Interviewer: The starting design is a 94-residue minibinder, and its target is the N-terminal SAM-like domain of a phage integrase from Bacillaceae.

Target: MTQKYWESTREDIPILTRKVMNEYLLSLKLTNKAEATITKYRWILERFFSECLVSLDELTSEDVLTWLNKFSAGKNTKTLNLFLSTLSSFFQFCLEEEYLENMVMKTRWRLKIPQGLPNYLNEQEYAQVKLAAEKLPLRDRALILFLFSSGCRRAEVAKLCIENVNLDRRTAEILGKGNKYRQTHFSVECALVLKEYLLTRTYEKRFFIYE

Starting binder: SEYEARKKALIERAVELMEEAGEELMSPDDHFDMMMHFMSYLEEGMSIELLEALIEVFENGSDDGKLYVGQAIADNDYDLEELEELVEEVLAAQ

Modelled complex:
Amino acid sequence: MTQKYWESTREDIPILTRKVMNEYLLSLKLTNKAEATITKYRWILERFFSECLVSLDELTSEDVLTWLNKFSAGKNTKTLNLFLSTLSSFFQFCLEEEYLENMVMKTRWRLKIPQGLPNYLNEQEYAQVKLAAEKLPLRDRALILFLFSSGCRRAEVAKLCIENVNLDRRTAEILGKGNKYRQTHFSVECALVLKEYLLTRTYEKRFFIYE
Amino acid sequence: SEYEARKKALIERAVELMEEAGEELMSPDDHFDMMMHFMSYLEEGMSIELLEALIEVFENGSDDGKLYVGQAIADNDYDLEELEELVEEVLAAQ
């Protein structure tokens, strides 16, 4: 039997909780939410209820907070807020349908989007990139570390100006497609190499120059 | 329509390939985040061209390229346009 994307069949979730989850997911389907949206919400709920081993009818705010504190390790705020938004939507449904008597989430739990580390390779992979780059001229080493630490495209970095980079905060304002700026972050070690590079090169507006 | 059927087939293929790569190359936590954020990108309106590029990376690319793109998706630091540019660079680098 083909599984419907609006139906969880996870047996490690208590059966009464799963039935309520499936009512919620069906309600999203009936209100014409996109398949990708419903699939994402299903996966988030499955993750939560398979790890937080408390049935819906016994669930408390303390249980939800305990799970969130464990889950949040190593995740950026955008990811956490997606989970919070999905859980909040589900628990609101449970309140409206009287499966819960009280809300189990607090609005004050919304996380500010912090200045996190840039999206890049894990520690071992980044160390391998650093080792390979050690044999390059300082400019090329700085460029490679920045590309891998920040995830920017080479064309974007070629246009990068000194004024767009804050070495103390480890942020850069990158001009992307459509003349839109975005902020990216880079690692402490990348920042140190960038500082060293700036000390060795001539006056210029561009961050990376060809000599 | 044929456009919608083609796009749906590409999405299904991309999911299959990314699941395989995630199981092989990524931690379970990062694998989960990659798949969740891929769905978020689909909500935003992913082009057929980007879907085809992702399929090329995850079907025929090196493990390093797959991991780089997969981790970029998992970390959720890029908007859709930025992701497209990153994927194109990975393909160009082979």
């Amino acid at each position: 039997m083909t599984q419907k994307y609006w139906e969880s069949t996870r047996e490690d979730i208590p059966i009464l909780t799963r039935k309520v989850m499936n009512e919620y997911l069906l309600s999203l389907k009936l209100t014409n939410k996109a398949e990708a949206t419903i699939t994402k919400y299903r996966w988030i709920l499955e993750r939560f209820f398979s790890e937080c081993l408390v049935s819906l009818d016994e669930l408390t705010s303390e249980d939800v907070l305990t799970w969130l504190n464990k889950f949040s390790a190593g995740k950026n705020t955008k990811t956490l807020n997606l989970f919070l938004s999905t859980l909040s939507s589900f628990f609101q449904f449970c309140l409206e349908e009287e499966y819960l008597e009280n809300m189990v989430m607090k609005t004050r739990w919304r996380l500010k989007i912090p200045q996190g580390l840039p999206n890049y390779l894990n520690e071992q992979e980044y160390a391998q990139v650093k080792l390979a780059a050690e044999k390059l001229p300082l400019r090329d080493r700085a460029l490679i570390l920045f590309l891998f630490s920040s995830g920017c495209r080479r064309a974007e970095v070629a246009k990068l100006c000194i004024e767009n980079v804050n070495l103390d905060r480890r942020t850069a304002e990158i001009l992307g497609k459509g003349n839109k700026y975005r902020q990216t972050h880079f690692s402490v070690e990348c920042a140190l190499v960038l500082k060293e590079y700036l000390l060795t090169r001539t006056y210029e507006k561009r961050f990376f120059i060809y000599e | 329509s044929e456009y919608e059927a083609r796009k749906k087939a590409l999405i299904e293929r991309a999911v299959e390939l990314m699941e395989e790569a995630g199981e092989e190359l990524m931690s379970p936590d990062d694998h989960f985040d990659m798949m969740m954020h891929f769905m978020s990108y689909l909500e935003e309106g992913m082009s057929i061209e980007l879907l085809e590029a992702l399929i090329e990376v995850f079907e025929n690319g090196s493990d390093d390229g797959k991991l780089y793109v997969g981790q970029a998706i998992a970390d959720n630091d890029y908007d859709l346009e930025e992701l497209e540019e990153l994927v194109e660079e990975v393909l160009a680098a082979q």

How does the binder sit?

Designer: Mainly on its second helix. Binder Phe32, Met35, Met36 and Met39 cover a largely hydrophobic patch around target Trp43, Ile44 and Phe83. On either side, binder Asp29, Asp33 and Glu43 form salt bridges with target Arg47, Lys75 and Lys40, respectively. All structures and binding outcomes here are computer predictions, not measurements. Each mutant is compared with the template, meaning the best design so far.

Interviewer: How does S40D compare with the template in affinity?

Designer: It is predicted to fall far short. Binder Ser40, on helix 2, hydrogen-bonds to target Lys40, whereas the mutant has no reliable docked position. An acid beside a lysine looks attractive, but the larger, charged group may be hard to fit or costly to strip of water.

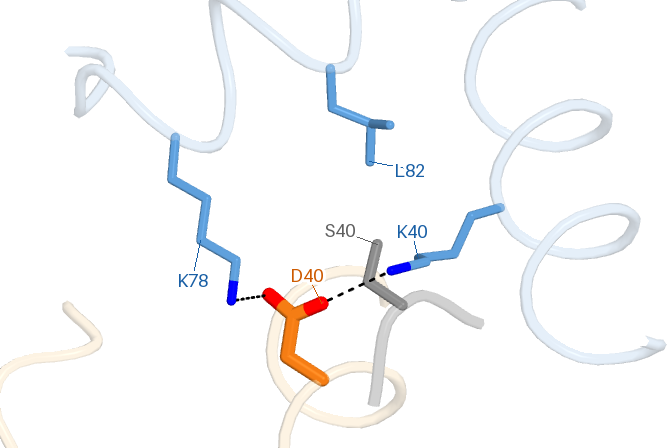
S40D, with the old side chain in gray, the new one in orange, and target Lys40, Lys78 and Leu82 in blue. The close-ups each come from a single predicted structure, whose polar contacts are dashed; the text follows the consensus of the predictions, so the two can differ.

Interviewer: Would F32I, L67P and E85F together be a gain or a loss for binding?

Designer: A large predicted loss, with no convincing complex. In the template, binder Phe32 rests against target Trp43, Arg47 and Phe83, while binder Leu67 and Glu85 make no lasting target contact. Losing the aromatic ring could hurt, as could a proline within helix 4, but their effects cannot be separated.

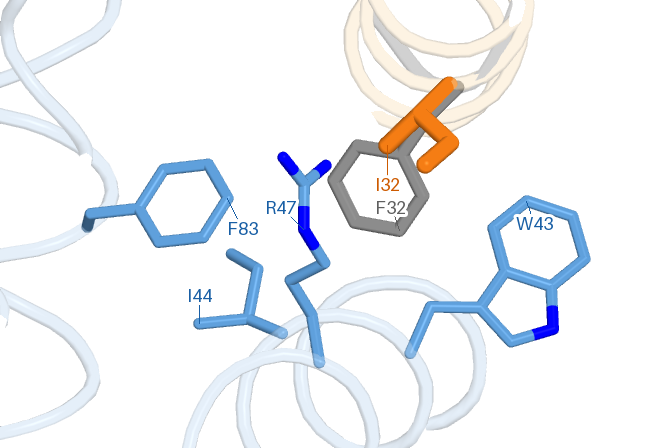
F32I overlaid on the template's pose, with target Trp43, Ile44, Arg47 and Phe83.

Interviewer: Is D64E bad news for binding?

Designer: No, the prediction is good news, and this mutant becomes the template. Neither aspartate nor the longer glutamate at this helix 4 position keeps contact with the target. The binder shifts, and its loop residue Asn76 comes to lie against target Lys78. Any benefit seems indirect, since local contacts do not explain it.

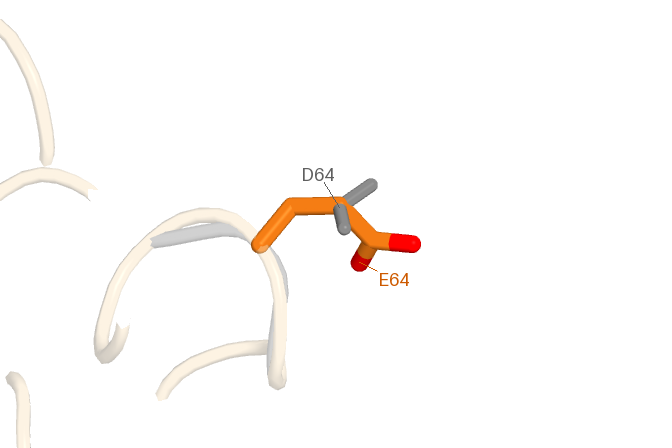
D64E, with the old binder overlaid on the new pose and no target residue near enough to draw.

Interviewer: If we make N76G, do we lose affinity?

Designer: No, predicted affinity is about the same, and the template stays. Binder Asn76 lies against target Lys78 and shares a backbone hydrogen bond with it, whereas glycine only grazes it. Meanwhile binder Asp33 trades its salt bridge with target Lys75 for a hydrogen bond to target Thr79. The asparagine appears dispensable.

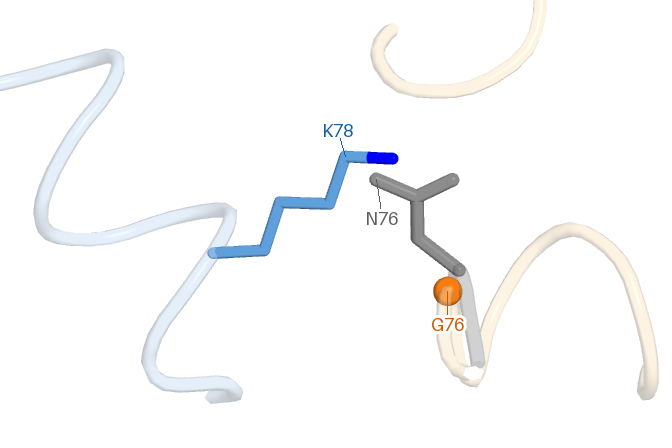
N76G beside target Lys78.

Interviewer: How does S40E measure up to the template?

Designer: Its predicted binding is far weaker. Where binder Ser40 offers target Lys40 a hydrogen bond, glutamate leaves the binder without a dependable placement. Both acids fare badly despite their different reach, which suggests that this site suits a small, neutral side chain.

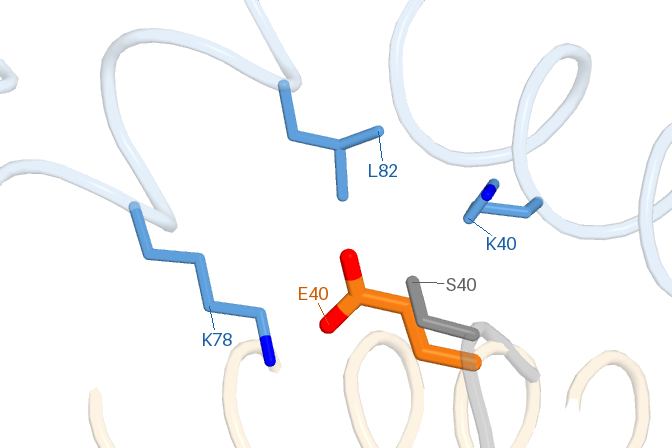
S40E among target Lys40, Lys78 and Leu82.

Interviewer: Is D75K a gain or a loss?

Designer: Neither, as modelled, so it is not kept. In the template, Asp75 on binder helix 4 has a backbone hydrogen bond with target Asn76 and a close salt bridge with target Arg154. With lysine, the binder shifts and the arginine contact goes, but the backbone bond survives. That salt bridge apparently adds little overall.

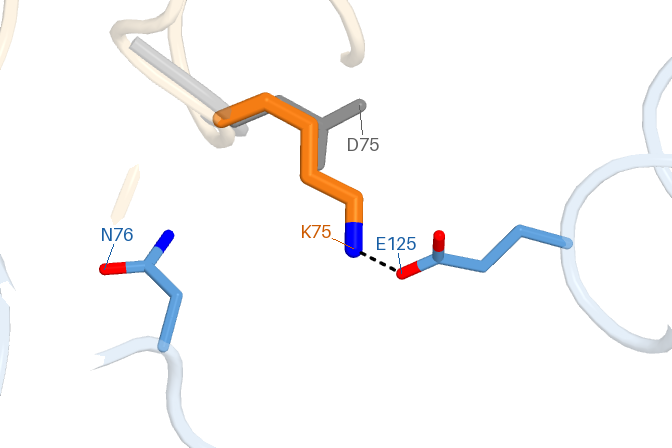
D75K, with the old binder overlaid on the new pose, near target Asn76 and Glu125.

Interviewer: Is M39Q bad news?

Designer: Yes, very bad news for predicted binding. Binder Met39, on helix 2, nestles among target Ala36, Thr39, Lys40 and Trp43, and with glutamine no trustworthy arrangement emerges. The two side chains are similar in length, so the likely problem is a polar amide where the target offers mostly nonpolar surface.

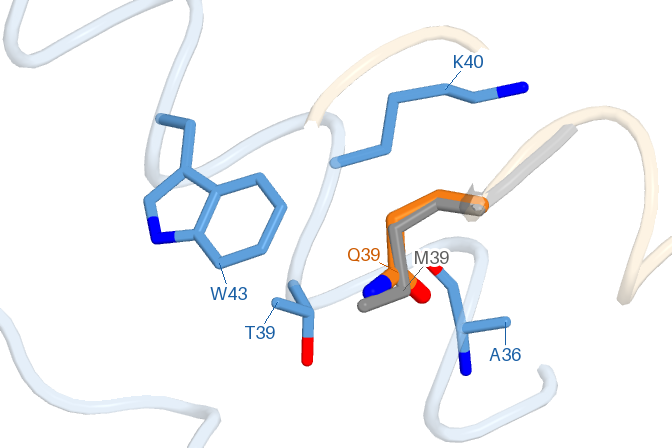
M39Q overlaid on the template's pose, with target Ala36, Thr39, Lys40 and Trp43.

Interviewer: Do we lose affinity with E12M, D33W and E89Q?

Designer: Yes, predicted affinity falls sharply, and the docking becomes uncertain. Of these binder residues, only Asp33 steadily engages the target, through a salt bridge to its Lys75. Tryptophan removes the charge and adds considerable bulk. That makes it the natural suspect, although this mutant does not isolate it.

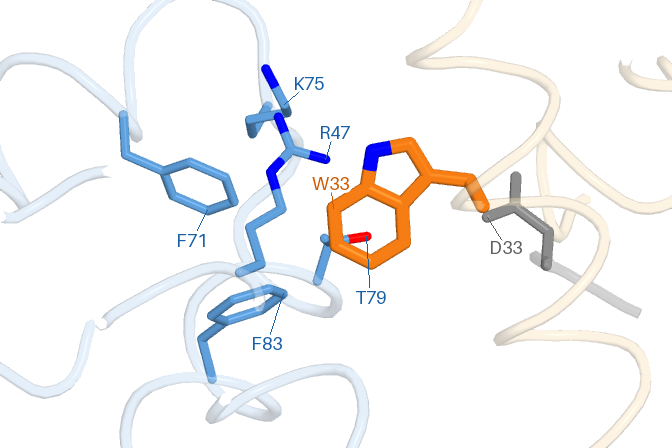
D33W among target Arg47, Phe71, Lys75, Thr79 and Phe83.

Interviewer: How does the mutant with F32I, S40T and E89T compare?

Designer: It is predicted to trail the template by a long way, with no clear binding position. Binder Phe32 loses the ring that meets target Trp43, Arg47 and Phe83, and binder Ser40 acquires a methyl group beside target Lys40. Binder Glu89 has no regular target partner. Both mutants containing F32I fare poorly, but neither tests it alone.

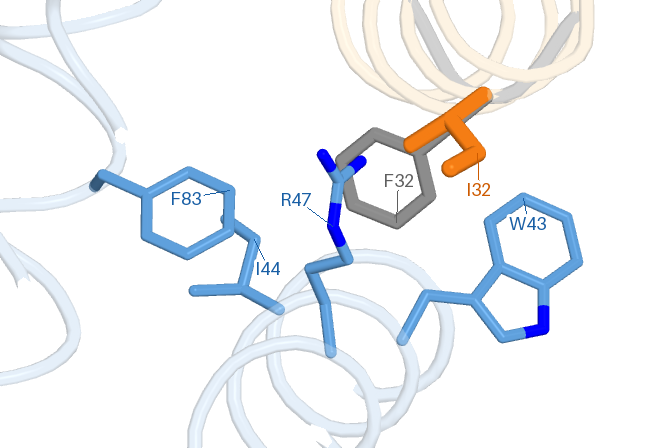
F32I superimposed on the template's pose, beside target Trp43, Ile44, Arg47 and Phe83.

Interviewer: Would E43D be a gain or a loss?

Designer: A predicted loss. Binder Glu43, on helix 2, hydrogen-bonds to target Thr37 and pairs with target Lys40, and aspartate keeps both interactions. Elsewhere, binder Met36 loses touch with target Thr79 while binder Asn76 gains hydrogen bonds. The contacts give no clear explanation, though the shorter acid may reach its partners at some cost to the surrounding fit.

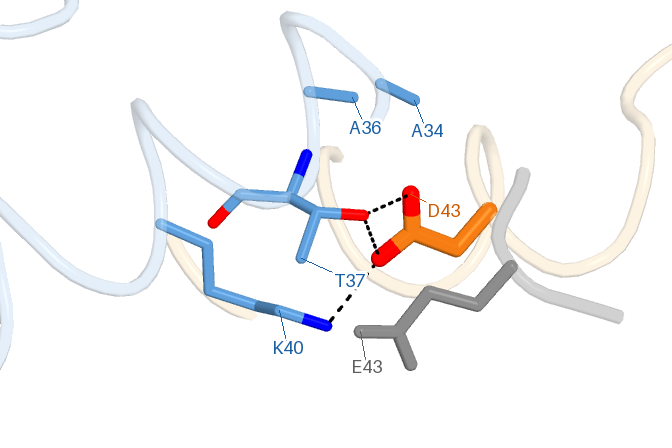
E43D with target Ala34, Ala36, Thr37 and Lys40.

Interviewer: Is M36I bad news for binding?

Designer: No, it is a large predicted improvement, and it joins D64E in the template. Binder Met36 touches target Lys40, Ile44, Thr79, Leu82 and Phe83, while isoleucine concentrates on target Lys40, Trp43 and Ile44. The binder shifts, and its Asp33 settles against target Thr79 with a hydrogen bond. A compact, less flexible hydrophobic residue may let helix 2 seat better, even with fewer neighbours.

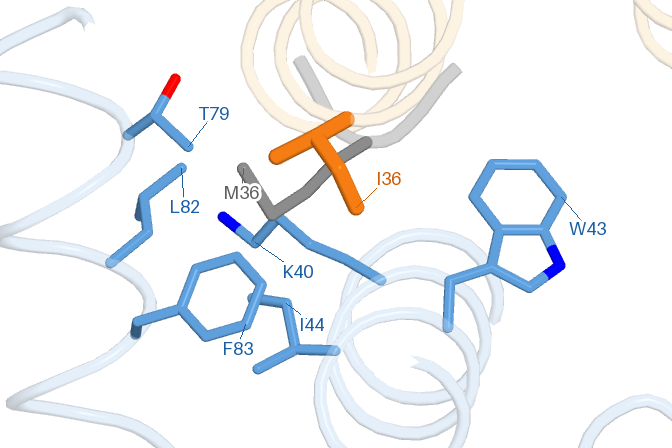
M36I among target Lys40, Trp43, Ile44, Thr79, Leu82 and Phe83.

Interviewer: If we make N76G on this template, does affinity drop?

Designer: No, it is expected to hold about level, and the template is unchanged. Glycine again gives up most of the contact with target Lys78. As the binder moves, its Asp75 swaps a backbone bond with target Asn76 for a salt bridge with target Arg154, and its Glu82 meets target Lys159. These changes may offset one another.

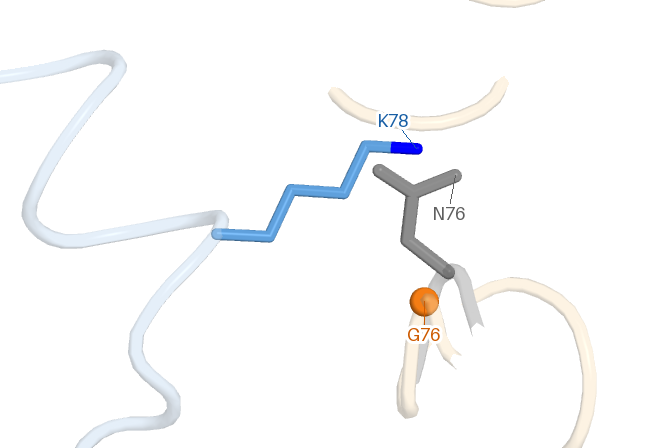
N76G, with the old binder overlaid on the new pose, beside target Lys78.

Interviewer: How do L42V, Y68E and N76G together compare with the template?

Designer: This mutant is predicted to outperform it, and all three mutations carry forward. Binder Val42 touches target Ala36 as leucine does, binder position 68 has no steady contact either way, and binder Gly76 only brushes target Lys78. The pose changes, bringing binder Val15 on helix 1 against target Trp43 and binder Asp77 against target Lys177. It also puts binder Glu12 near target Glu35, a possible repulsion. Since N76G alone is neutral, the gain presumably involves one of the other mutations or the combination.

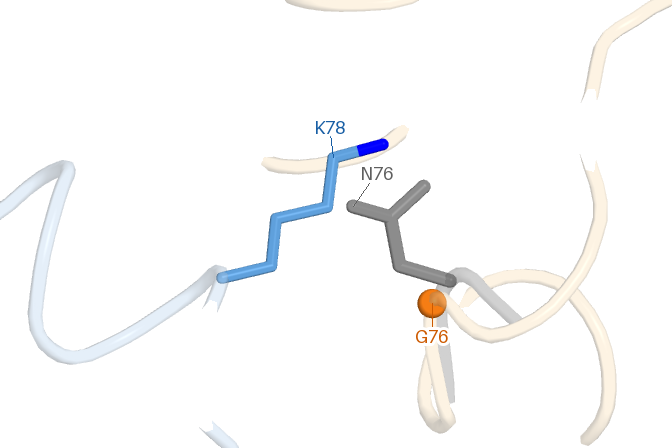
N76G in the triple mutant, with the old binder overlaid on the new pose, beside target Lys78.

Interviewer: Is M35K a gain or a loss?

Designer: Neither, by the prediction, so methionine stays. Both side chains lean on target Trp43 from helix 2, although binder Asp77 loses its contact with target Lys177. Lysine's hydrocarbon stem can probably stand in for methionine while its charged tip stays in water.

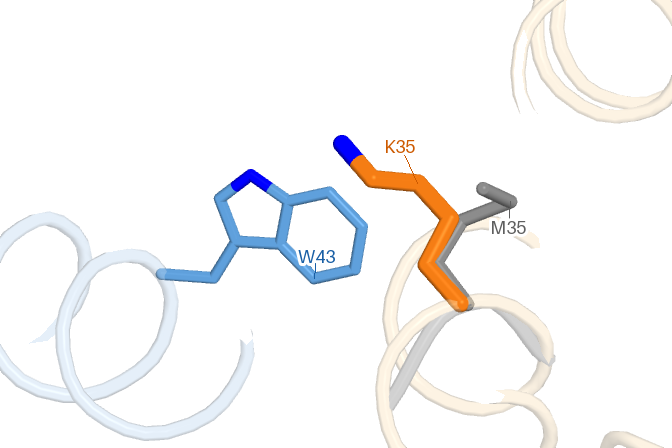
M35K, with the old binder overlaid on the new pose, beside target Trp43.

Interviewer: Is E16L bad news?

Designer: It is neither good nor bad for predicted binding, and it is not adopted. This helix 1 position has no persistent target contact as glutamate or leucine, which may be why exchanging a charge for a hydrophobic group matters so little.

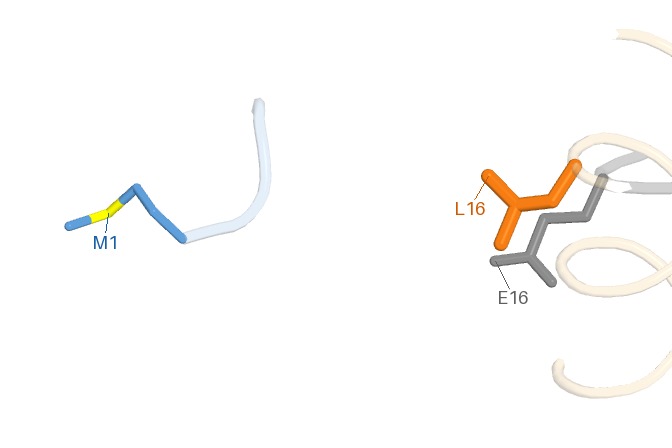
E16L with target Met1.

Interviewer: If we make G76E, do we lose affinity?

Designer: No, computed affinity is roughly unchanged, and the template keeps glycine. Glutamate restores packing and a backbone hydrogen bond with target Lys78, which also gains a salt bridge from binder Asp77. However, binder His37 leaves that lysine, and binder Ala74 loses its backbone bond with target Asn76. It looks like an even exchange.

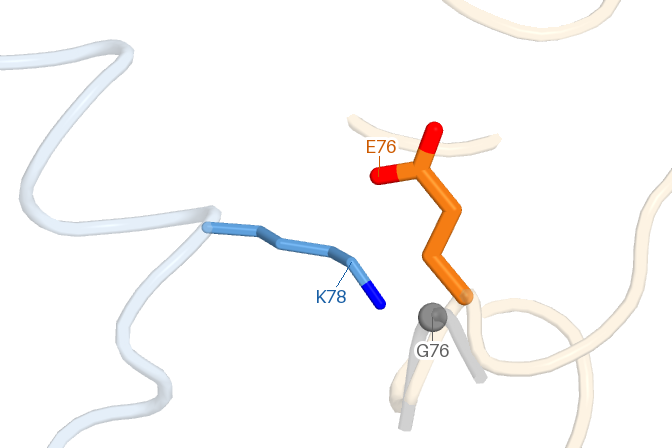
G76E, with the old binder overlaid on the new pose, beside target Lys78.

Interviewer: How does the mutant with K8Y, V15G and S40V compare?

Designer: It falls short of the template in predicted affinity. Binder Lys8 forms a salt bridge with target Glu35, which tyrosine hardly reaches. Glycine removes binder Val15's contact with target Trp43 and may loosen helix 1. Binder Val40 meets target Lys78 and Leu82 but lacks serine's hydrogen bond to target Lys40. Binder Glu12 no longer sits near target Glu35, yet any relief seems insufficient. No single mutation can be assigned the blame.

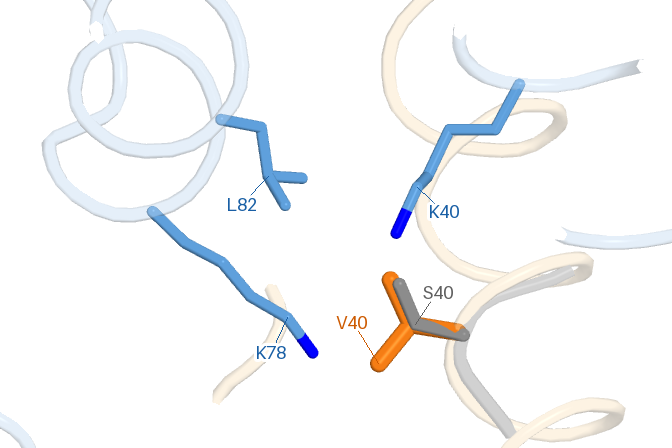
S40V, with the old binder overlaid on the new pose, among target Lys40, Lys78 and Leu82.

Interviewer: Which design ranks best overall?

Designer: The one carrying M36I, L42V, D64E, Y68E and N76G. It is predicted to bind far better than the start, with a confidently modelled interface.

Its sequence: SEYEARKKALIERAVELMEEAGEELMSPDDHFDMMIHFMSYVEEGMSIELLEALIEVFENGSDEGKLEVGQAIADGDYDLEELEELVEEVLAAQ

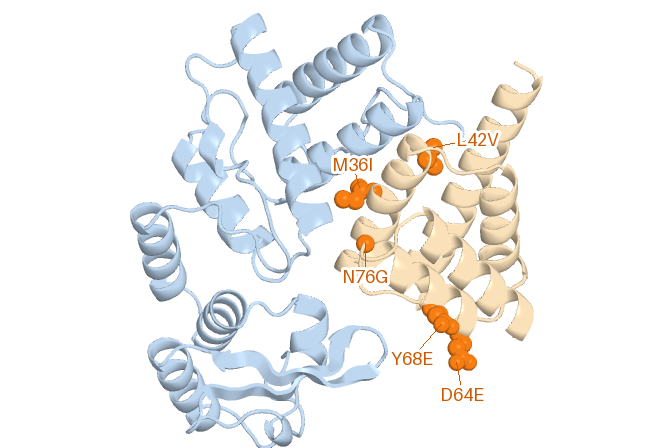
The whole final complex, with the target pale blue, the binder pale orange, and side chains that differ from the start as orange spheres.

Interviewer: What does this target want from a binder?

Designer: The predictions favor a helix with a hydrophobic face against target Trp43 and its neighbours. On the binder, that means a compact isoleucine at 36, a nonpolar methionine at 39 and probably an aromatic ring at 32, with Val15 and Val42 at the margins. Polar residues frame that face: a small serine at 40 and a long glutamate at 43 engage target Lys40, binder Asp29 pairs with target Arg47, and binder Asp33 and His37 hydrogen-bond to target Thr79.

Binder positions 16, 35, 75 and 76 tolerate the substitutions tried. The predictions argue against acids at 40, glutamine at 39 and a shorter acid at 43. With less certainty, because the mutations come in groups, they also discourage isoleucine at 32, tryptophan at 33, branched residues at 40, proline in helix 4 and removing the contacts made by helix 1.